Mutating a minibinder against SEC31

The target is protein transport protein SEC31 from leotiomyceta, possibly a single domain of it.

Target sequence: MAGPPMGGPPPAAQPTPPPPRAAAPPPKPRHPAGDRSHIPANAQRMVDVLSQDMQRVASKAPQNFAPQVKDTQKRLNLLFDHLNNEELVKPATIDQLNQLAEAIAGKNYDLAQQIQVDVQKNKTEECGNWMVGVKRLISMSKATP

Starting binder sequence: LSRFRERYSGYSEAELRQMLRFHKALRAELKQNSDDDEADEEDEKLLSETEEEIVEIRIYLAYLAQ

Folding the sequences together gives this model.
């Protein structure tokens, strides 16, 4: 009885190698900063609520706080740009941010803060300068009840 | 010409007190974030700027009361 041959012929069939996956397709054209016409339906509520609360805070803040109001708006706009381009922020985080937005809409800013902390702790790679904007909006909302 | 006067003379006393209330409320929230280990360097900078503003508004209000 012979053992199996060690170097049996390789199967002759090979599929044609798949075409090389392009190293990347060219990046999708990014929608310009400030465009909001491509916000996914599952994120539109959060964008509306955060924008409305930012406008409320801006109307109540003193004039000498205007630079900080403007900076907070710029950081929130980063989040909205990411959502409009469907980048960085994953679906589970969008769900949490929708819950945060509903807490803000209900004026439950302590709950909004708890959700913000949870997102920052558990989704760190998704959180950049836009999360600073969310933190600041919550703090300013608590200061302008 | 006092730098306080240049900064604050365009506001009524009621407006200055509203400004003071806002900054004091924001200070309280930013301090709570720091105590909960939720503050970052940008929040600490904002807290410092807010505390500075409270002091300056109080000085100007005291000047107006003379």
């Amino acid at each position: 009885m012979a053992g199996p041959p060690m170097g049996g012929p390789p199967p002759a069939a090979q599929p044609t190698p798949p075409p090389p996956r392009a190293a990347a397709p060219p990046p999708k054209p990014r929608h310009p900063a400030g465009d909001r016409s491509h916000i996914p339906a599952n994120a539109q509520r959060m964008v509306d609520v955060l924008s409305q609360d930012m406008q409320r805070v801006a109307s109540k803040a003193p004039q000498n706080f205007a630079p900080q109001v403007k900076d907070t708006q710029k950081r929130l706009n980063l989040l909205f740009d990411h959502l409009n381009n469907e980048e960085l922020v994953k679906p589970a985080t969008i769900d949490q941010l929708n819950q945060l937005a509903e807490a803000i809409a209900g004026k439950n800013y302590d709950l909004a803060q708890q959700i913000q902390v949870d997102v920052q702790k558990n989704k760190t790679e998704e959180c950049g300068n836009w999360m600073v904007g969310v933190k600041r909006l919550i703090s300013m909302s608590k200061a302008t009840p | 010409l006092s730098r306080f006067r240049e900064r604050y003379s365009g506001y009524s006393e009621a407006e200055l007190r509203q400004m003071l209330r806002f900054h004091k409320a924001l200070r309280a929230e930013l301090k709570q974030n720091s105590d909960d280990d939720e503050a970052d360097e940008e929040d600490e900078k904002l807290l410092s700027e807010t505390e500075e503003e409270i002091v300056e508004i109080r000085i100007y209000l005291a000047y107006l009361a003379q």

All structures and binding outcomes here are computed; none has been measured.

Does a design with the binder mutations Tyr11→Leu, Ala25→Arg and Leu30→Arg bind more strongly than the parent, meaning the best design so far?

Prediction: No, it is far weaker. In the parent, Ala25 on helix 2 rests against the target's Ala143, while Leu30 and the loop residue Tyr11 only graze the target. A bulky arginine may not fit in the alanine's place, but the variant has no reliable modelled pose, so the cause stays open.

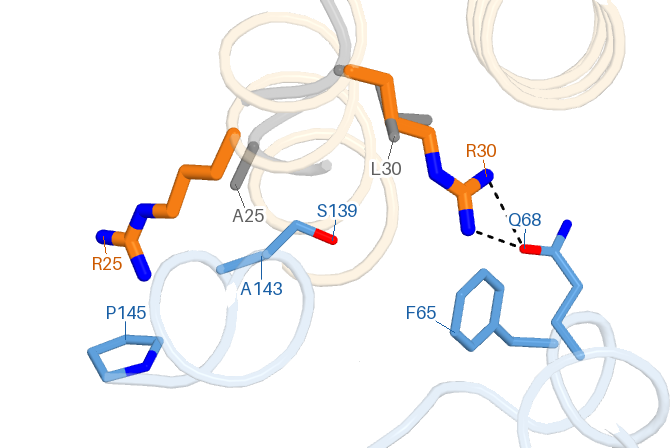
Leu30→Arg and Ala25→Arg near the target's Ser139 and Ala143, with old side chains gray, new ones orange and target residues blue. Dashes in these pictures mark polar contacts in a single prediction; the text counts only contacts that most of the models share.

How does Phe22→Trp affect the thermodynamic favourability of binding?

Prediction: It drops steeply. Phe22, on helix 2, lies against the target's Ala61, Pro62, Phe65 and Thr144. Tryptophan touches the same patch and now hydrogen bonds to Thr144, so the contacts do not explain the loss.

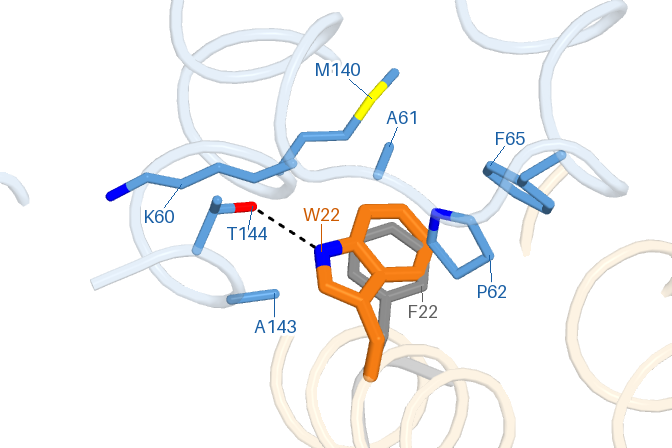
Phe22→Trp among the target's Ala61, Pro62, Phe65 and Thr144.

Which word fits binding with Tyr11→Asn, Met19→Tyr and Glu49→Leu: stronger or weaker?

Prediction: Much weaker. The parent's Met19, on helix 2, meets the target's Pro62 and Asn64, and Glu49, on helix 3, hydrogen bonds to the target's Gln68. Tyrosine is more rigid than methionine, and leucine's side chain cannot form that bond. Either could matter, but the variant cannot be placed with confidence.

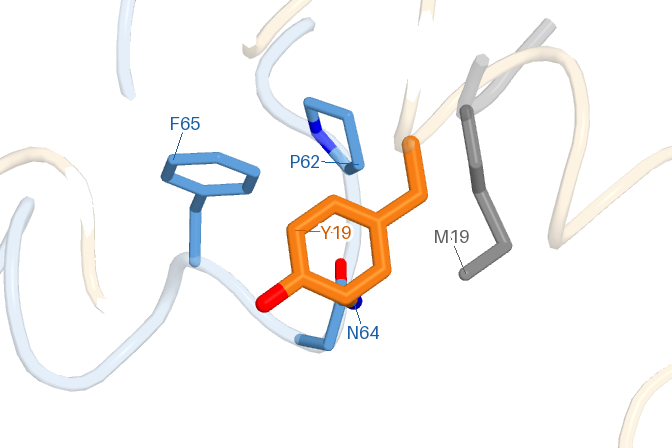
Met19→Tyr beside the target's Pro62, Asn64 and Phe65.

Would a design with Ala25→Thr, Glu29→Arg and Asp40→Leu outcompete the parent for the target?

Prediction: No, it would plausibly lose by a wide margin. On helix 2, Glu29 forms a salt bridge with the target's Lys142; arginine pairs with the target's Asp110 instead, but brings a positive charge close to Lys142. In the loop, Leu40 gives up aspartate's salt bridge to the target's Lys135. A poorer charge match may outweigh Thr25's added contact with Lys142.

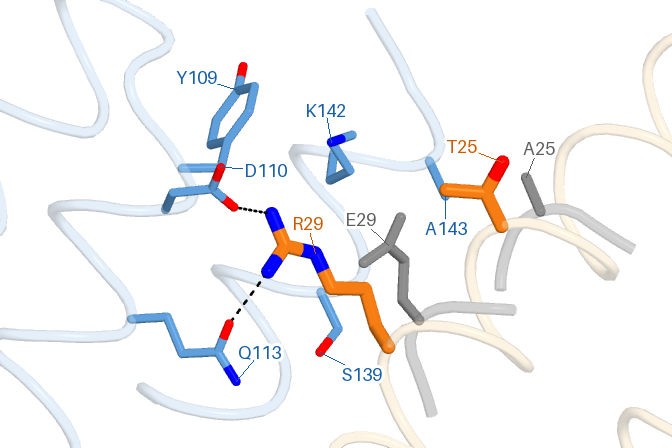
Glu29→Arg and Ala25→Thr near the target's Asp110, Lys142 and Ala143.

What verdict would you give Leu26→Ile for binding the target?

Prediction: Strongly unfavourable. Leu26, on helix 2, touches the target's Phe65 and Ser139. Isoleucine keeps Phe65 and trades Ser139 for Met140 and Ala143, while the binder's Leu46 and Glu49 both lose the target's Gln68. Isoleucine branches closer to the backbone, which may disturb how the neighbouring helix sits. Shape seems to matter here as well as hydrophobicity.

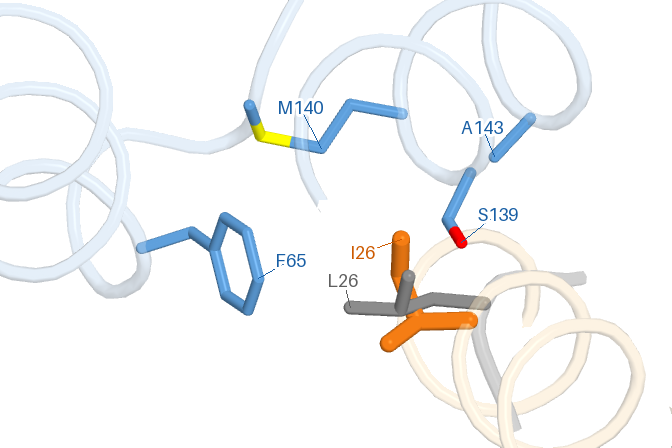
Leu26→Ile among the target's Phe65, Ser139, Met140 and Ala143.

Is a design with His23→Ser, Asp40→Glu and Leu46→Ile a stronger binder?

Prediction: No, it is much weaker, and its placement is uncertain. In the parent, His23 on helix 2 brushes the target's Pro62, Asn64 and Phe65, Asp40 pairs with Lys135, and Leu46 on helix 3 sits against Phe65 and Gln68. Two of these mutations look conservative, yet they change side-chain reach or branching. Their separate effects are unknown.

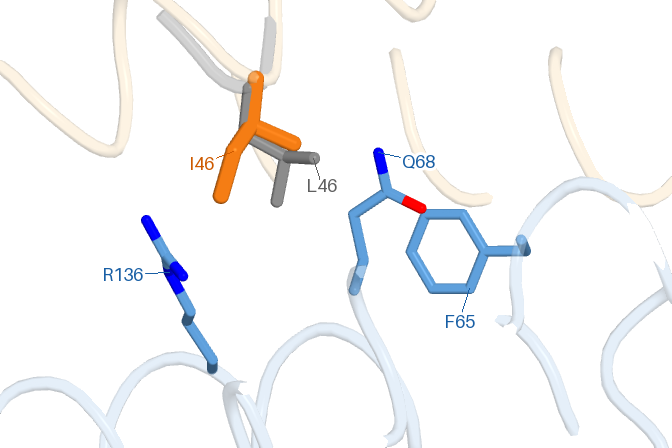
Leu46→Ile near the target's Phe65, Gln68 and Arg136, with the variant laid onto the parent's pose.

What do Phe22→Met, Leu26→Lys and Ala39→Arg do to the favourability of binding?

Prediction: It falls sharply. The binder shifts position: Met22 still reaches the target's Phe65, but Lys26 leaves it to hydrogen bond with Gln68, and the binder's Glu29 loses its salt bridge. Loop position 39 makes no lasting contact before or after. Losing an aromatic ring and putting a charge beside a hydrophobic patch are both plausible causes.

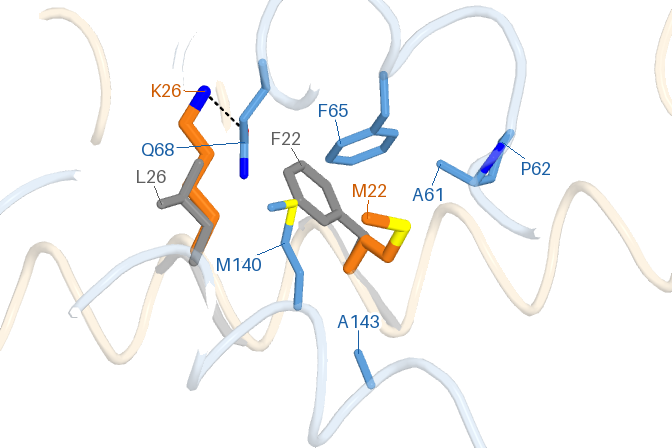
Phe22→Met and Leu26→Lys near the target's Pro62, Phe65 and Gln68, with the parent laid onto the new pose.

Stronger or weaker: which describes binding with Leu46→Phe?

Prediction: Much stronger. Phenylalanine keeps leucine's contacts with the target's Phe65 and Gln68 and extends to Arg136, while the binder's Leu26 gains the target's Ala143. The broad ring probably fills space that leucine leaves open, and aromatic faces sit well against arginine. This mutation stands alone, so it earns the credit, and the design becomes the parent.

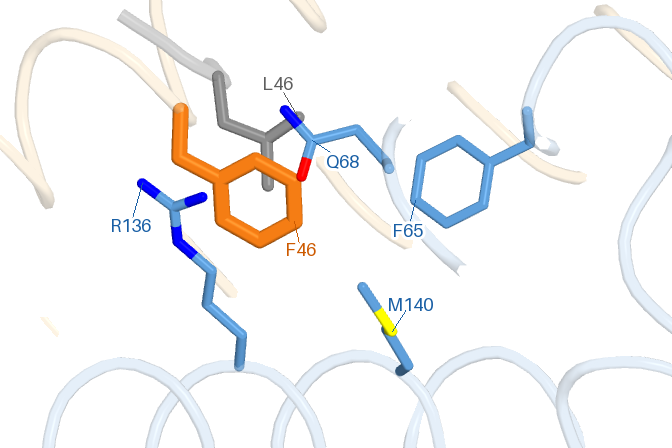
Leu46→Phe among the target's Phe65, Gln68, Arg136 and Met140.

With Phe46 in place, would a Phe22→Trp design outcompete the parent?

Prediction: Plausibly not; they look evenly matched. Tryptophan again hydrogen bonds to the target's Thr144 and now reaches Met140 too. The binder's His23 and Leu26 gain contacts, while Tyr11 and Glu49 lose theirs. The earlier large penalty has gone, which suggests that this mutation's effect depends on its surroundings. The parent keeps Phe22.

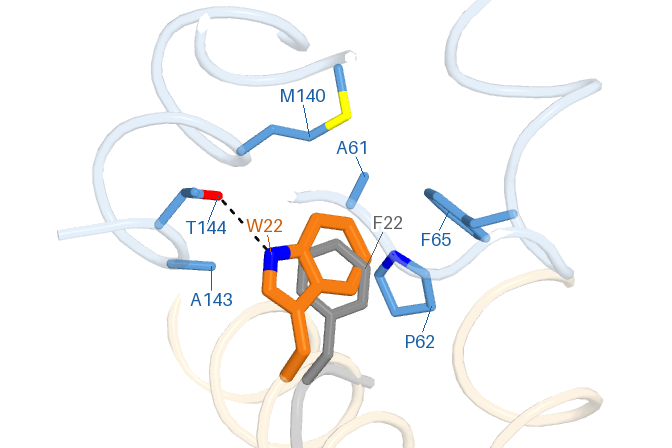
Phe22→Trp beside the target's Pro62, Phe65, Met140 and Thr144.

What is your verdict on Leu30→Ile, Asn33→Ala and Asp37→Glu?

Prediction: Favourable; binding goes up. In the loop, Asp37 has no steady partner, but the longer glutamate forms a salt bridge with the target's Lys135. On helix 2, Ala33 gives up hydrogen bonds to the target's Gln113 and Ser139, although the binder's Asp36 takes over at Gln113. Ile30, like leucine, only skims Ser139. The new salt bridge may help, as may alanine's preference for helices, but neither is isolated. All three mutations carry forward.

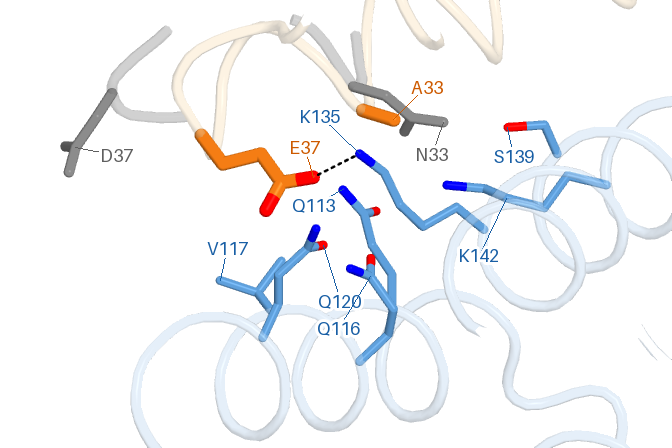
Asn33→Ala and Asp37→Glu near the target's Gln113, Lys135 and Ser139.

Do Phe22→Ile, Asp36→Gln and Glu37→Trp make a stronger binder?

Prediction: No, a far weaker one, with no dependable pose. The mutations remove the ring facing the target's Pro62 and Phe65, alter the hydrogen-bond partner of Gln113, and take away a charge paired with Lys135. As with methionine earlier, a non-aromatic residue at position 22 accompanies a large predicted loss, though again alongside other changes.

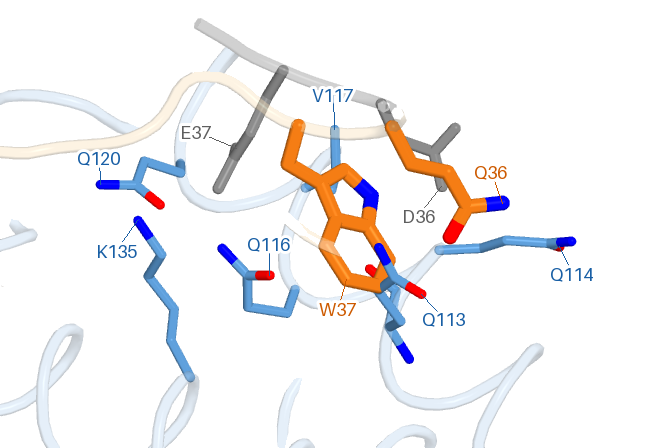
Glu37→Trp and Asp36→Gln near the target's Gln113, Val117 and Lys135, with the variant laid onto the parent's pose.

How is the favourability of binding affected by Leu26→Gln, Glu29→Ile and Gln32→Val, all on helix 2?

Prediction: It goes down a long way. The parent's Leu26 nestles among the target's Phe65, Ser139, Met140 and Ala143, a largely hydrophobic spot that should suit glutamine poorly. Isoleucine and valine also cannot make the polar links that Glu29 and Gln32 form with the target's Lys142. With no trustworthy pose for the variant, these explanations remain inferences.

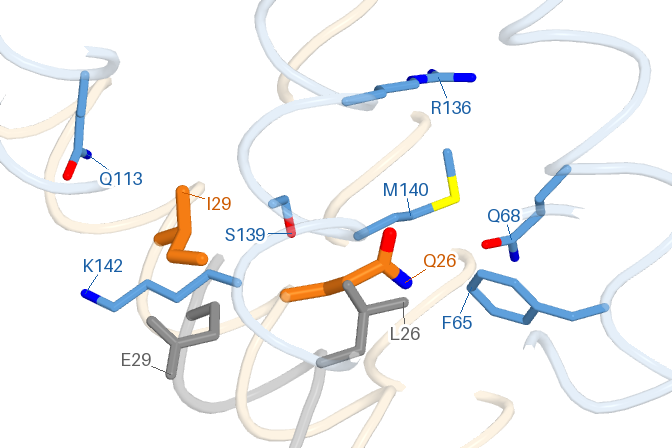
Leu26→Gln and Glu29→Ile near the target's Phe65, Met140 and Lys142.

Would you call binding stronger or weaker with Glu29→Gln, Glu37→Ala and Glu53→Leu?

Prediction: Neither; about equal. Salt bridges to the target's Lys142 and Lys135 disappear, but Gln29 stays against Ser139 and Lys142 and adds Ala143, while Ala37 meets Val117. On helix 3, Leu53 exchanges a hydrogen bond to the target's Asn64 for close contact with Asn64 and Phe65. Better packing may offset the lost charge pairs. The parent is unchanged.

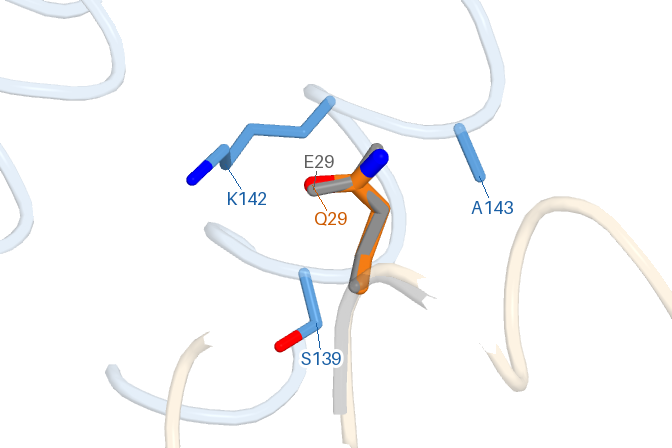
Glu29→Gln beside the target's Ser139, Lys142 and Ala143.

Would a design with Phe22→Trp, Asp36→Leu and Glu53→Phe outcompete the parent?

Prediction: Yes, plausibly it would. Trp22 adds the target's Met140 and the hydrogen bond to Thr144. At the end of helix 2, Leu36 replaces a hydrogen bond to the target's Gln113 with packing against Gln113 and Val117. Phe53 drops its predecessor's bond to Asn64 and spreads over Asn64, Phe65 and Gln68. The binder's Arg7 and Tyr8 also engage Asn64, although Asp40 loses its salt bridge. Wider hydrophobic coverage probably helps, but no single mutation can claim the gain. This design becomes the parent.

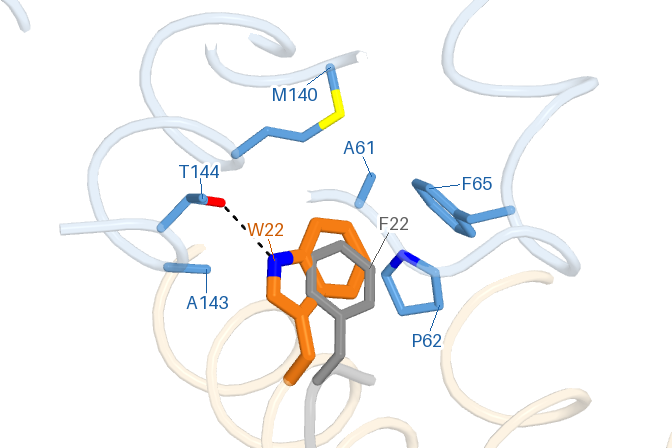
Phe22→Trp with the target's Ala61, Pro62, Phe65, Met140 and Thr144.

What verdict does Tyr11→Asn deserve?

Prediction: Neutral; binding is flat. In the loop after helix 1, tyrosine only grazes the target's Gln63. Asparagine hydrogen bonds to it, while the binder's Arg7 loses touch with the target's Asn64. A bond at the edge of an interface competes with water and may add little. Tyr11 stays.

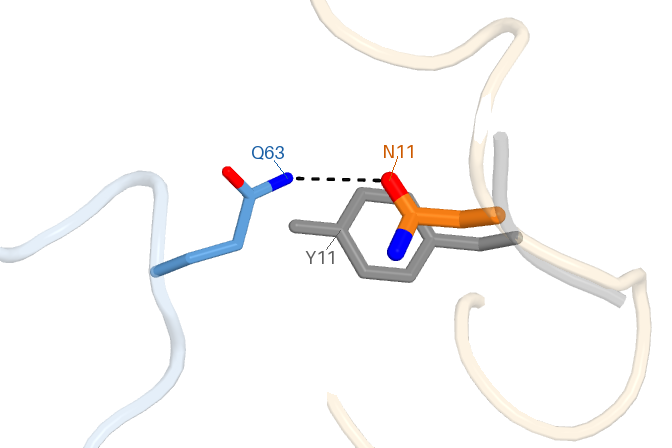
Tyr11→Asn beside the target's Gln63.

Is a design with Glu29→Asp, Glu37→Lys and Glu42→Lys a stronger binder?

Prediction: No, it is far weaker. The parent's Glu37 pairs with the target's Lys135, and Glu42, on helix 3, with Arg75 and Arg136. In the variant the binder moves: Lys37 has no stable contact, Lys42 turns to the target's Asp71, and Asp29 leaves Lys142 for Lys135. Presenting two lysines to this positively charged surface is the likeliest cause.

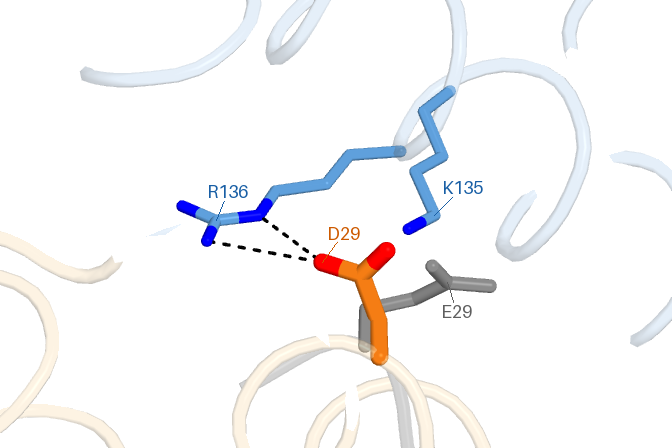
Glu29→Asp near the target's Lys135 and Arg136, with the parent laid onto the new pose.

How do His23→Phe, Glu29→Ala and Phe53→Ala affect the favourability of binding?

Prediction: It is essentially unaffected. Phe23 loses histidine's hydrogen bond but lies against the target's Pro62, Asn64 and Phe65. Ala29 still touches Ser139 and Lys142 without a salt bridge, and Ala53 hardly reaches Asn64. The new ring may compensate for the one removed, and the binder's Asp40 regains the target's Lys135. The parent stands.

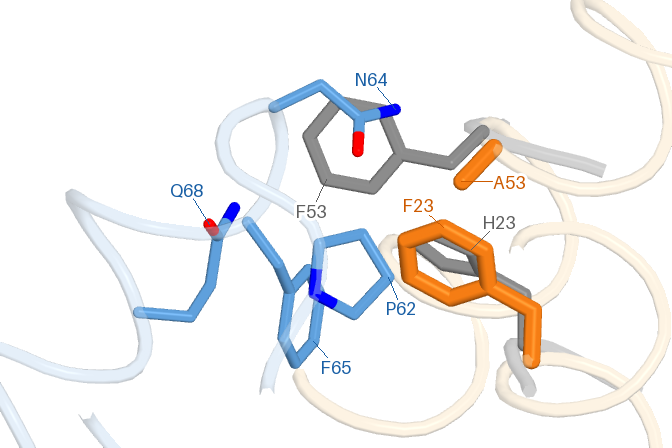
His23→Phe and Phe53→Ala near the target's Pro62, Asn64, Phe65 and Gln68.

The best design overall carries Phe22→Trp, Leu30→Ile, Asn33→Ala, Asp36→Leu, Asp37→Glu, Leu46→Phe and Glu53→Phe. It is predicted to bind far better than the starting design, with a confidently modelled interface.

Final binder sequence: LSRFRERYSGYSEAELRQMLRWHKALRAEIKQASDLEEADEEDEKFLSETEEFIVEIRIYLAYLAQ

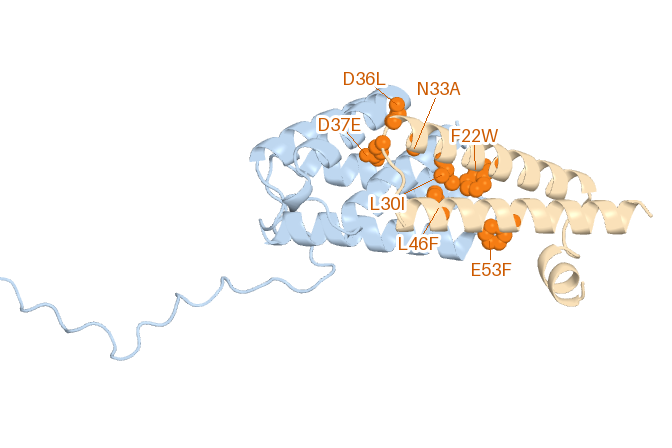
The final complex, with the target pale blue, the binder pale orange and the side chains that differ from the start as orange spheres.

So what does this target want from a binder? The predictions favour hydrophobic cover around its Pro62, Phe65 and Met140, supplied chiefly by binder positions 22, 26 and 46. Phenylalanine at 46 is the clearest single gain. Position 26 does best with leucine, and position 22 with an aromatic ring, though tryptophan is tolerated only in designs that already have Phe46. Leu36 and Phe53 extend the packing as part of a favourable combination, but Phe53 can go when other positions change with it.

Beside this patch, the predictions favour acidic side chains, as at binder positions 37, 42 and 43, facing the target's Arg75, Lys135 and Arg136. Individual salt bridges appear negotiable, since neutral residues at 29 and 37 occur in designs that hold level. What the predictions advise against is positive charge opposite those basic residues or the target's Lys142, isoleucine or polar residues at 26, and removing the ring at 22, bearing in mind that most of these warnings come from mutations made in combination.